The target is a riboflavin kinase from the Microgenomates group, or possibly one domain of it. The site spans a helix near its C-terminus, the tail beyond, and neighboring strands and loops, mixing hydrophobic patches with charged side chains. The binder is a nanobody. All structures and outcomes here are a structural model's predictions, plausible but unmeasured.

Target sequence: MINRWFREKVVKGDGSGKKIGFPTLNLDKQKLEGKIKEGIYACLVRYKKKVYPGVLFYGPRLVKRESHNVLEIYVIDFDKNIYGRKIEYKVKNFIRKVKNFKGTKELREEIAKDVAKTLKLLTNTKV

Starting nanobody: QVQLQESGGGLVQAGGSLRLSCAASGSISNIRVAGWYRQAPGKQREFVAISMRRIEYAAGSVKGRFTISRDNAKNTVYLQMNSLEPEDTAVYYCNVFRGLVNYWGQGTQVTVSA

Numbering is sequential along each chain, with no antibody scheme. Mutations always belong to the binder, and the residues they touch belong to the target. Initially, CDR1 faces the target's acidic D77 and D79, CDR2 lies against its F22 and the helix, and CDR3 runs along its tail.

The first design is I50V+R53D. Binder I50 only grazes the helix, while R53 forms a salt bridge with target D79. As modeled, this variant may well bind far less tightly than the starting nanobody. The model cannot place it reliably, so its contacts are unknown. An aspartate facing D79 could be repelled, though I50V may also contribute.

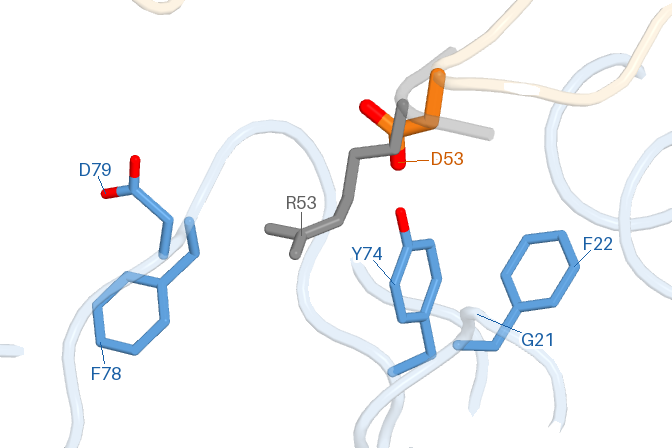
R53D near target G21, F22, Y74, F78 and D79, with the old side chain gray, the new one orange and target residues blue. Here and below, any dashes link polar atoms that lie close in one sampled model; the description keeps to bonds found in a majority of the models.

I55L+L100D changes I55, which rests on target F22 and R108, and L100, which sits against L44, V51 and P53. The pair appears roughly inconsequential for predicted binding. The nanobody shifts: D100 meets target K50, and backbone hydrogen bonds to the tail disappear. New bonds from framework Y37 and R45 to target A116 and K120 may compensate. Neither mutation is kept.

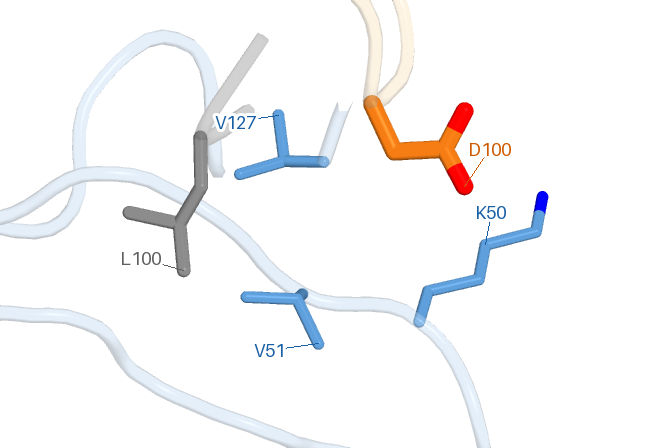
L100D with target K50, V51 and V127, the old binder laid onto the new pose.

In M52L+R53V+G99P, the outgoing M52 touches target F22, A112 and V115, R53 pairs with D79, and G99 makes only faint contact. When this trio is modeled, the complex is destabilized. P99 reaches target Y52, but L52 loses A112 and V53 finds no lasting partner. Losing the salt bridge, along with binder N102's backbone bonds to the tail, probably outweighs the gain.

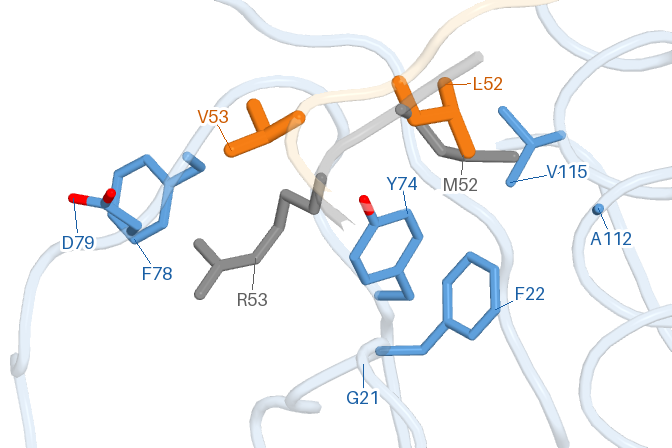
M52L and R53V with target G21, F22, Y74, F78, D79, A112 and V115.

I55L+Y103A revisits the isoleucine on target F22 and R108 and trims a tyrosine lying against K126. With these introduced, predicted affinity falls. L55 trades R108 for A112, A103 has no stable contact, and backbone bonds to target N124 are lost. Since I55L was tolerated earlier, the missing ring is the likelier cause.

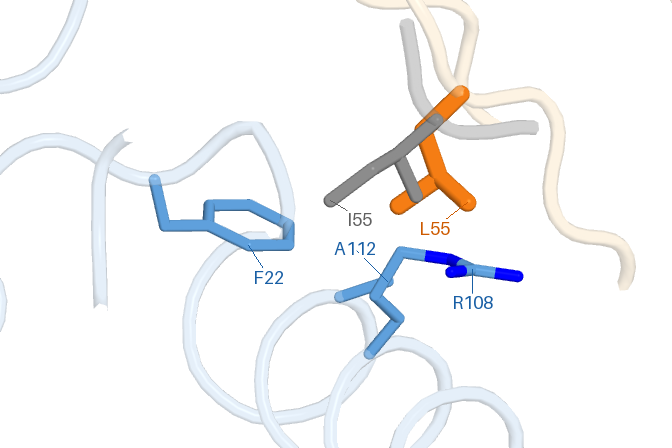
I55L with target F22, R108 and A112.

Next is R54H+L100F+V101Y. R54 brushes target G21, L100 occupies the L44, V51 and P53 patch, and V101 touches K126. What these do, basically, is reduce predicted binding. Yet H54 settles against G21, F100 adds target Y52 and T123, and Y101 retains K126. The contacts don't explain the decline.

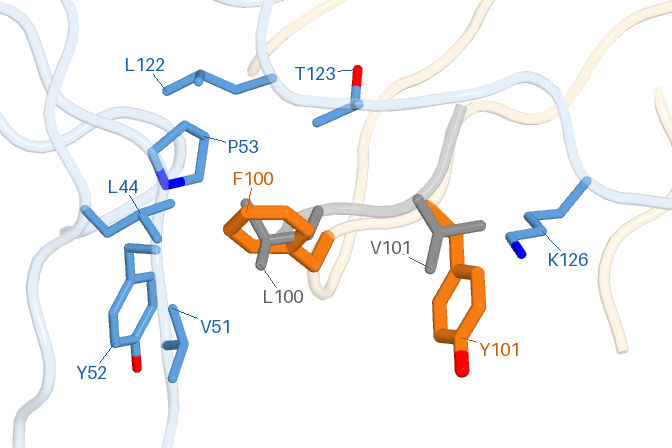
L100F and V101Y with target L44, V51, Y52, P53, L122, T123 and K126.

Y57W+F97L alters aromatic residues along the helix: Y57 lies on target E109, A112 and K113, and F97 on L119 and T123. In this mutant, modeled binding is diminished. W57 loses K113, L97 loses T123, and binder L100's backbone bond to N124 goes too. Either replacement may fit the surface less well.

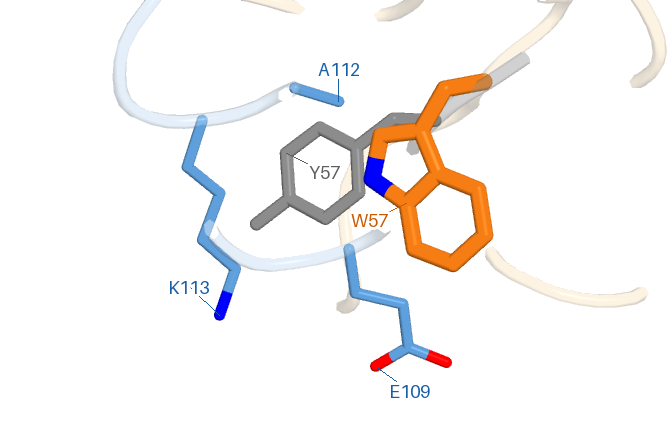
Y57W with target E109, A112 and K113.

I31K+F97H+G99R is again built on the starting nanobody. I31 has no consistent partner, F97 covers target L119 and T123, and G99 skims P53, D77 and T123. This variant is predicted to bind more tightly, and it becomes the best design so far. K31 lies along target D77, F78 and D79, forming a salt bridge with D79. H97 retains the phenylalanine's partners. R99 leans on target K50 and Y52, despite K50's like charge, and makes a backbone hydrogen bond to D77. Fuller engagement of the acidic loop probably helps, though no mutation is isolated.

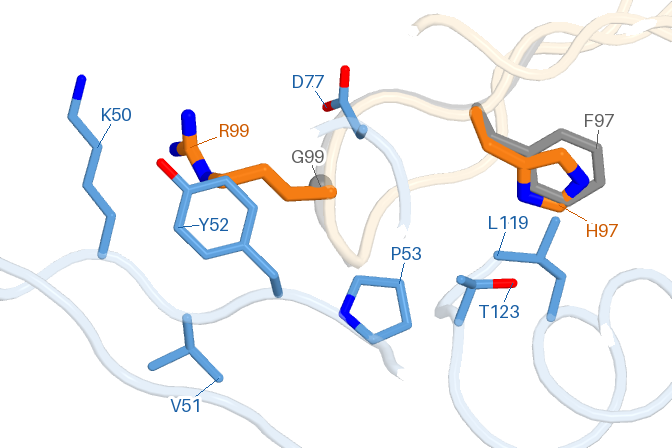
G99R and F97H with target K50, V51, Y52, P53, D77, L119 and T123.

On that new background comes I55F+H97Y+L100Q. I55 touches target F22 and R108, H97 touches L119 and T123, and L100 fills the hydrophobic patch around L44. The combination appears strongly detrimental to predicted binding. F55 adds A112, Y97 reaches I76 and D77, and Q100 leaves L44 and hydrogen-bonds to V51's backbone. Binder K31 no longer lies along the acidic loop, suggesting that the larger rings or the glutamine disturb the overall fit.

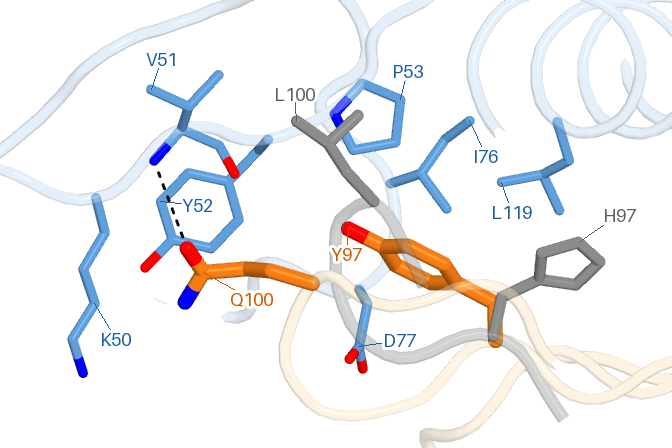
L100Q and H97Y with target K50, V51, Y52, P53, I76, D77 and L119.

K31Y+V101E replaces the lysine paired with target D79 and the valine beside K126. With these introduced, predicted affinity falls sharply below the best design so far. Neither newcomer holds a contact, even though glutamate could in principle pair with K126. Binder R32 picks up D79, which apparently cannot make up for the losses.

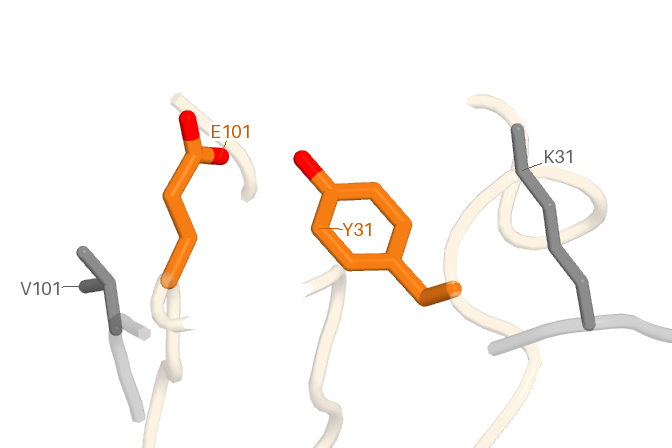
K31Y and V101E, the old binder laid onto the new pose, with no target residue near enough to draw.

K31Y+M52Y+L100E changes K31 on the target's acidic loop, M52 against F22 and the helix, and L100 on the hydrophobic patch. The basic effect is to reduce predicted binding greatly. No trustworthy binding arrangement emerges, so a lost salt bridge, crowding at position 52 and charge on a greasy surface are only possible explanations.

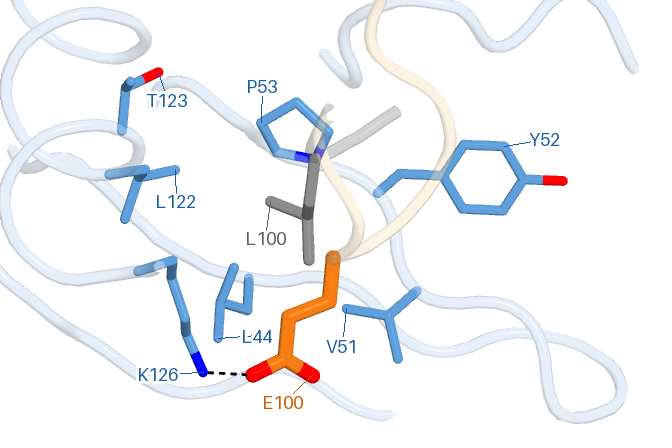
L100E with target L44, V51, Y52, P53, L122, T123 and K126.

K31R+M52K keeps a positive charge beside target D79 and adds one where methionine touches F22, A112 and V115. Modeled binding is greatly diminished in this mutant. R31 pairs with D77 but loses F78, while K52 turns toward target Y74 and the backbone of G21. Giving up the hydrophobic contacts at position 52 is a plausible cost.

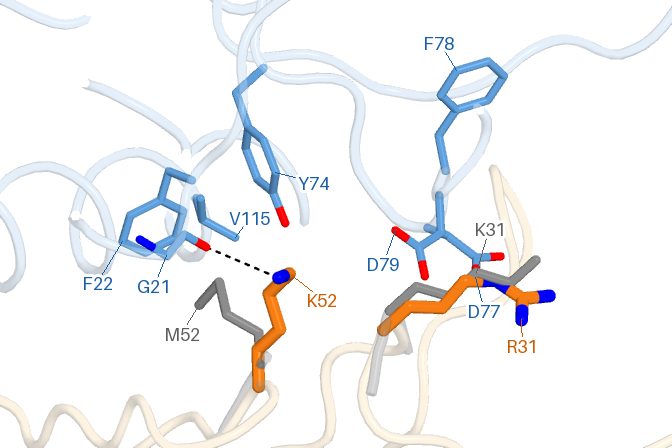
K31R and M52K with target G21, F22, Y74, D77, F78, D79 and V115.

M52V+R54G+V101D shortens that same methionine, removes an arginine that merely brushes target K18 and K19, and replaces the valine against K126. This variant is expected to bind more tightly than the best design so far, and it takes over. V52 retains only F22, G54 has no regular partner, and D101 forms a salt bridge with K126. That bridge is an attractive explanation, although the mutations arrive together. The earlier glutamate at 101 made no such bridge, perhaps because of its length or the accompanying K31Y.

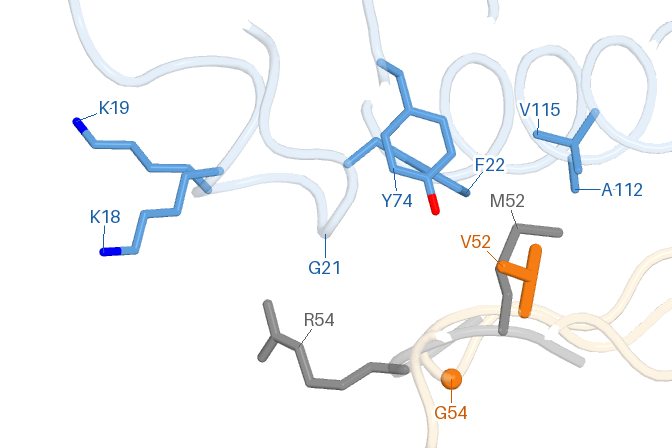
M52V and R54G with target K18, K19, G21, F22, Y74, A112 and V115.

R99M+L100F alters neighbors in CDR3: R99 against target K50 and Y52, and L100 against L44, V51 and P53. The pair appears highly detrimental to predicted binding. M99 keeps Y52 and the backbone bond to D77, and F100 spreads further across the patch. However, binder D101 loses its salt bridge and W104 leaves target T125. The phenyl ring may unsettle the loop, as both designs carrying it fare worse.

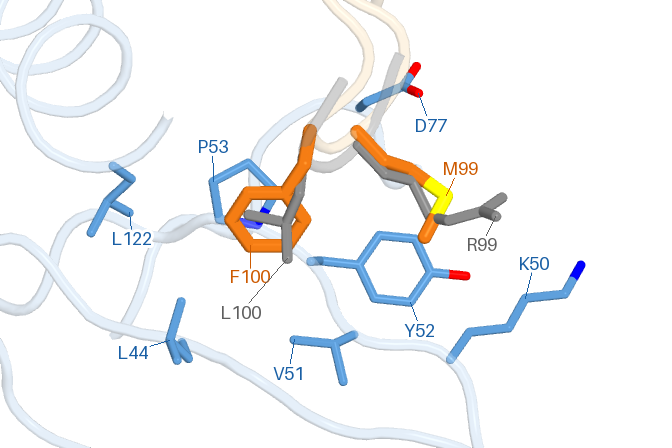
L100F and R99M with target L44, K50, V51, Y52, P53, D77 and L122.

K31Y+I55Y puts tyrosines where lysine meets target D77, F78 and D79 and isoleucine meets F22 and R108. When it is modeled, the complex is severely destabilized. Y55 keeps those partners and adds G21, but Y31 again fails to engage, and binder R32 loses its bridge to D77. A weaker hold on the acidic loop is the likely reason.

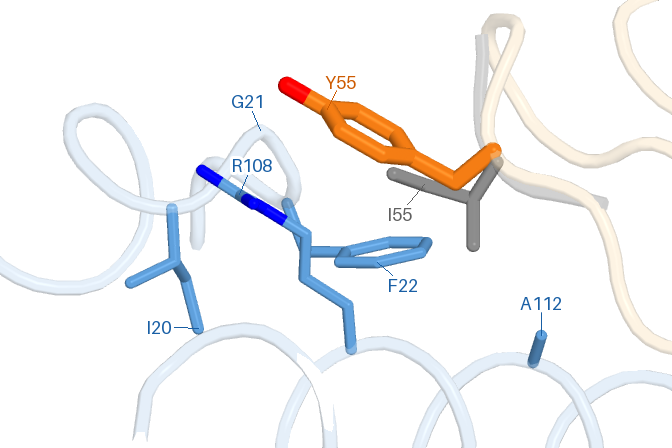
I55Y with target I20, G21, F22, R108 and A112.

R32T+I55V replaces the arginine paired with target D77 and shortens the isoleucine on F22 and R108. With these introduced, predicted affinity rises, making this the best design so far. T32 hardly reaches D77, but binder K31 takes over that salt bridge. V55 adds target E109 and A112, while binder V52 gains A112 and R53 gains F22. The smaller side chains may let CDR2 settle closer.

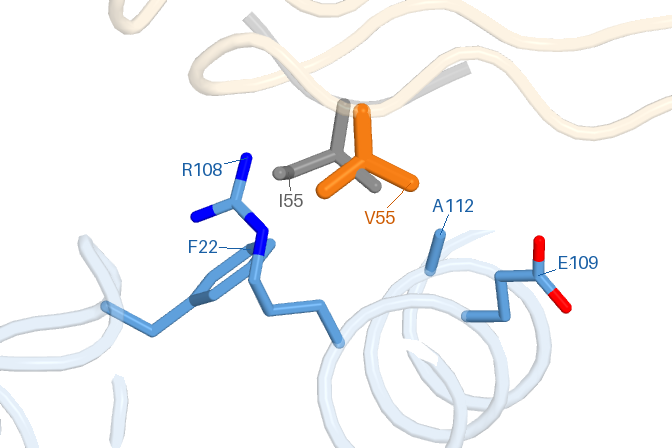
I55V with target F22, R108, E109 and A112.

In R53L+H97R+Y103D, the outgoing R53 now rests on target F22, P23 and Y74 and hydrogen-bonds to Y74 and the F78 backbone. H97 touches L119 and T123, and Y103 touches K126. What this does, basically, is cut predicted binding sharply. L53 cannot make the side-chain hydrogen bonds, R97 bonds to L119's backbone but loses T123, and D103 disengages. Binder K31 also loses D77, so the damage is probably shared.

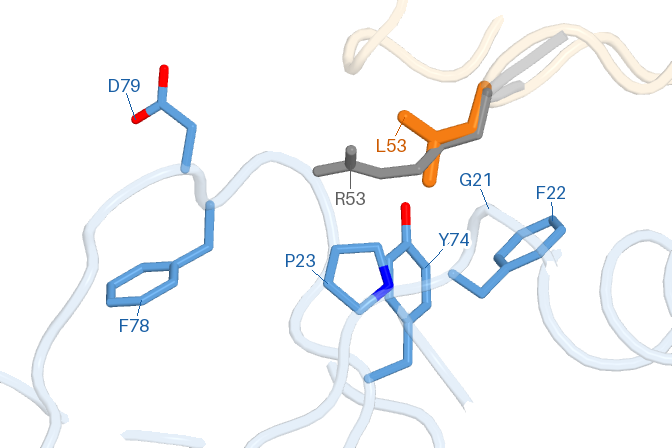
R53L with target G21, F22, P23, Y74, F78 and D79.

K31R+Y57F+Y103R changes the residues touching the target's acidic loop, K113 and K126, respectively. The mutant's modeled binding is diminished. R31 bridges to D77 and D79 but loses F78, and F57 adds E109. R103 has no lasting contact, and binder R99 loses its hydrogen bonds to V51 and D77. As before, removing the ring at 103 may loosen CDR3.

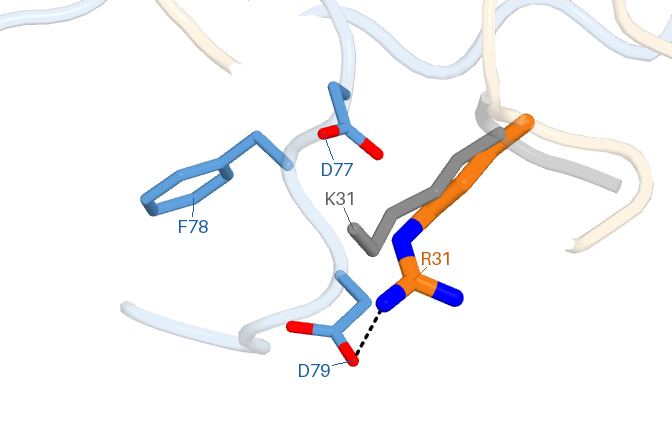
K31R with target D77, F78 and D79.

V52I+V55T+N102Q makes conservative swaps at the valines against target F22 and the helix, and at N102, whose backbone bonds to N124 and K126. As modeled, this variant may well bind about as tightly as the best design so far, and it is not adopted. I52 keeps the same partners, T55 loses A112 but hydrogen-bonds to R108, and Q102 exchanges its backbone bonds for contact with T123. Gains and losses seem to cancel.

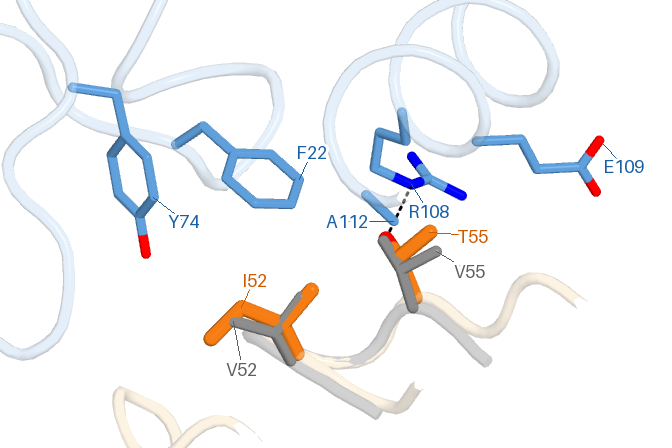
V55T and V52I with target F22, Y74, R108, E109 and A112.

The best design overall carries I31K+R32T+M52V+R54G+I55V+F97H+G99R+V101D. It is predicted to bind far better than the starting nanobody, and its interface is modeled with confidence.

Final nanobody: QVQLQESGGGLVQAGGSLRLSCAASGSISNKTVAGWYRQAPGKQREFVAISVRGVEYAAGSVKGRFTISRDNAKNTVYLQMNSLEPEDTAVYYCNVHRRLDNYWGQGTQVTVSA

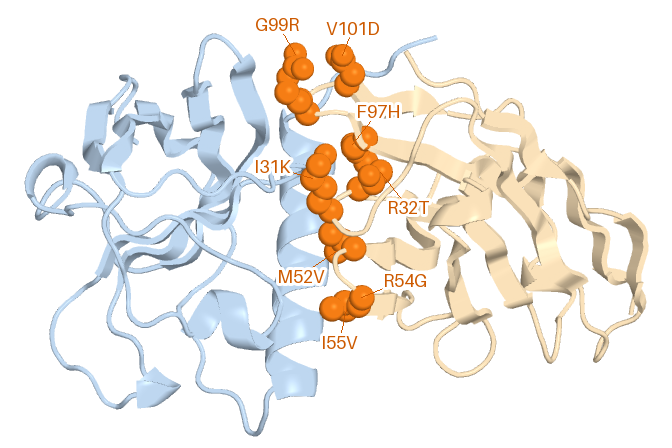
The whole final complex, with the target pale blue, the binder pale orange and side chains that differ from the start as orange spheres.

So what does this target want? Because mutations came in groups, each preference is an inference. Around the target's D77 to D79 loop, the predictions favor lysine at binder position 31 for a salt bridge and arginine at 53 for hydrogen bonds, supported by R99's backbone bond to D77. Against target F22 and the helix, they favor compact branched side chains at 52 and 55, particularly valine, with glycine between them at 54. Further along the helix, binder Y57 covers K113 and H97 covers L119.

In CDR3, the predictions favor leucine at 100 on the target's L44, V51 and P53 patch, aspartate at 101 and tyrosine at 103 against K126, and a backbone that hydrogen-bonds to the tail, although other contacts can apparently offset those bonds. They argue against tyrosine at 31, lysine or tyrosine at 52, aromatic rings at 55 or 100, and giving up the binder's R53 or Y103. Bulkier side chains often touch more of this target without improving predicted binding, so what a mutation displaces matters as much as what it adds.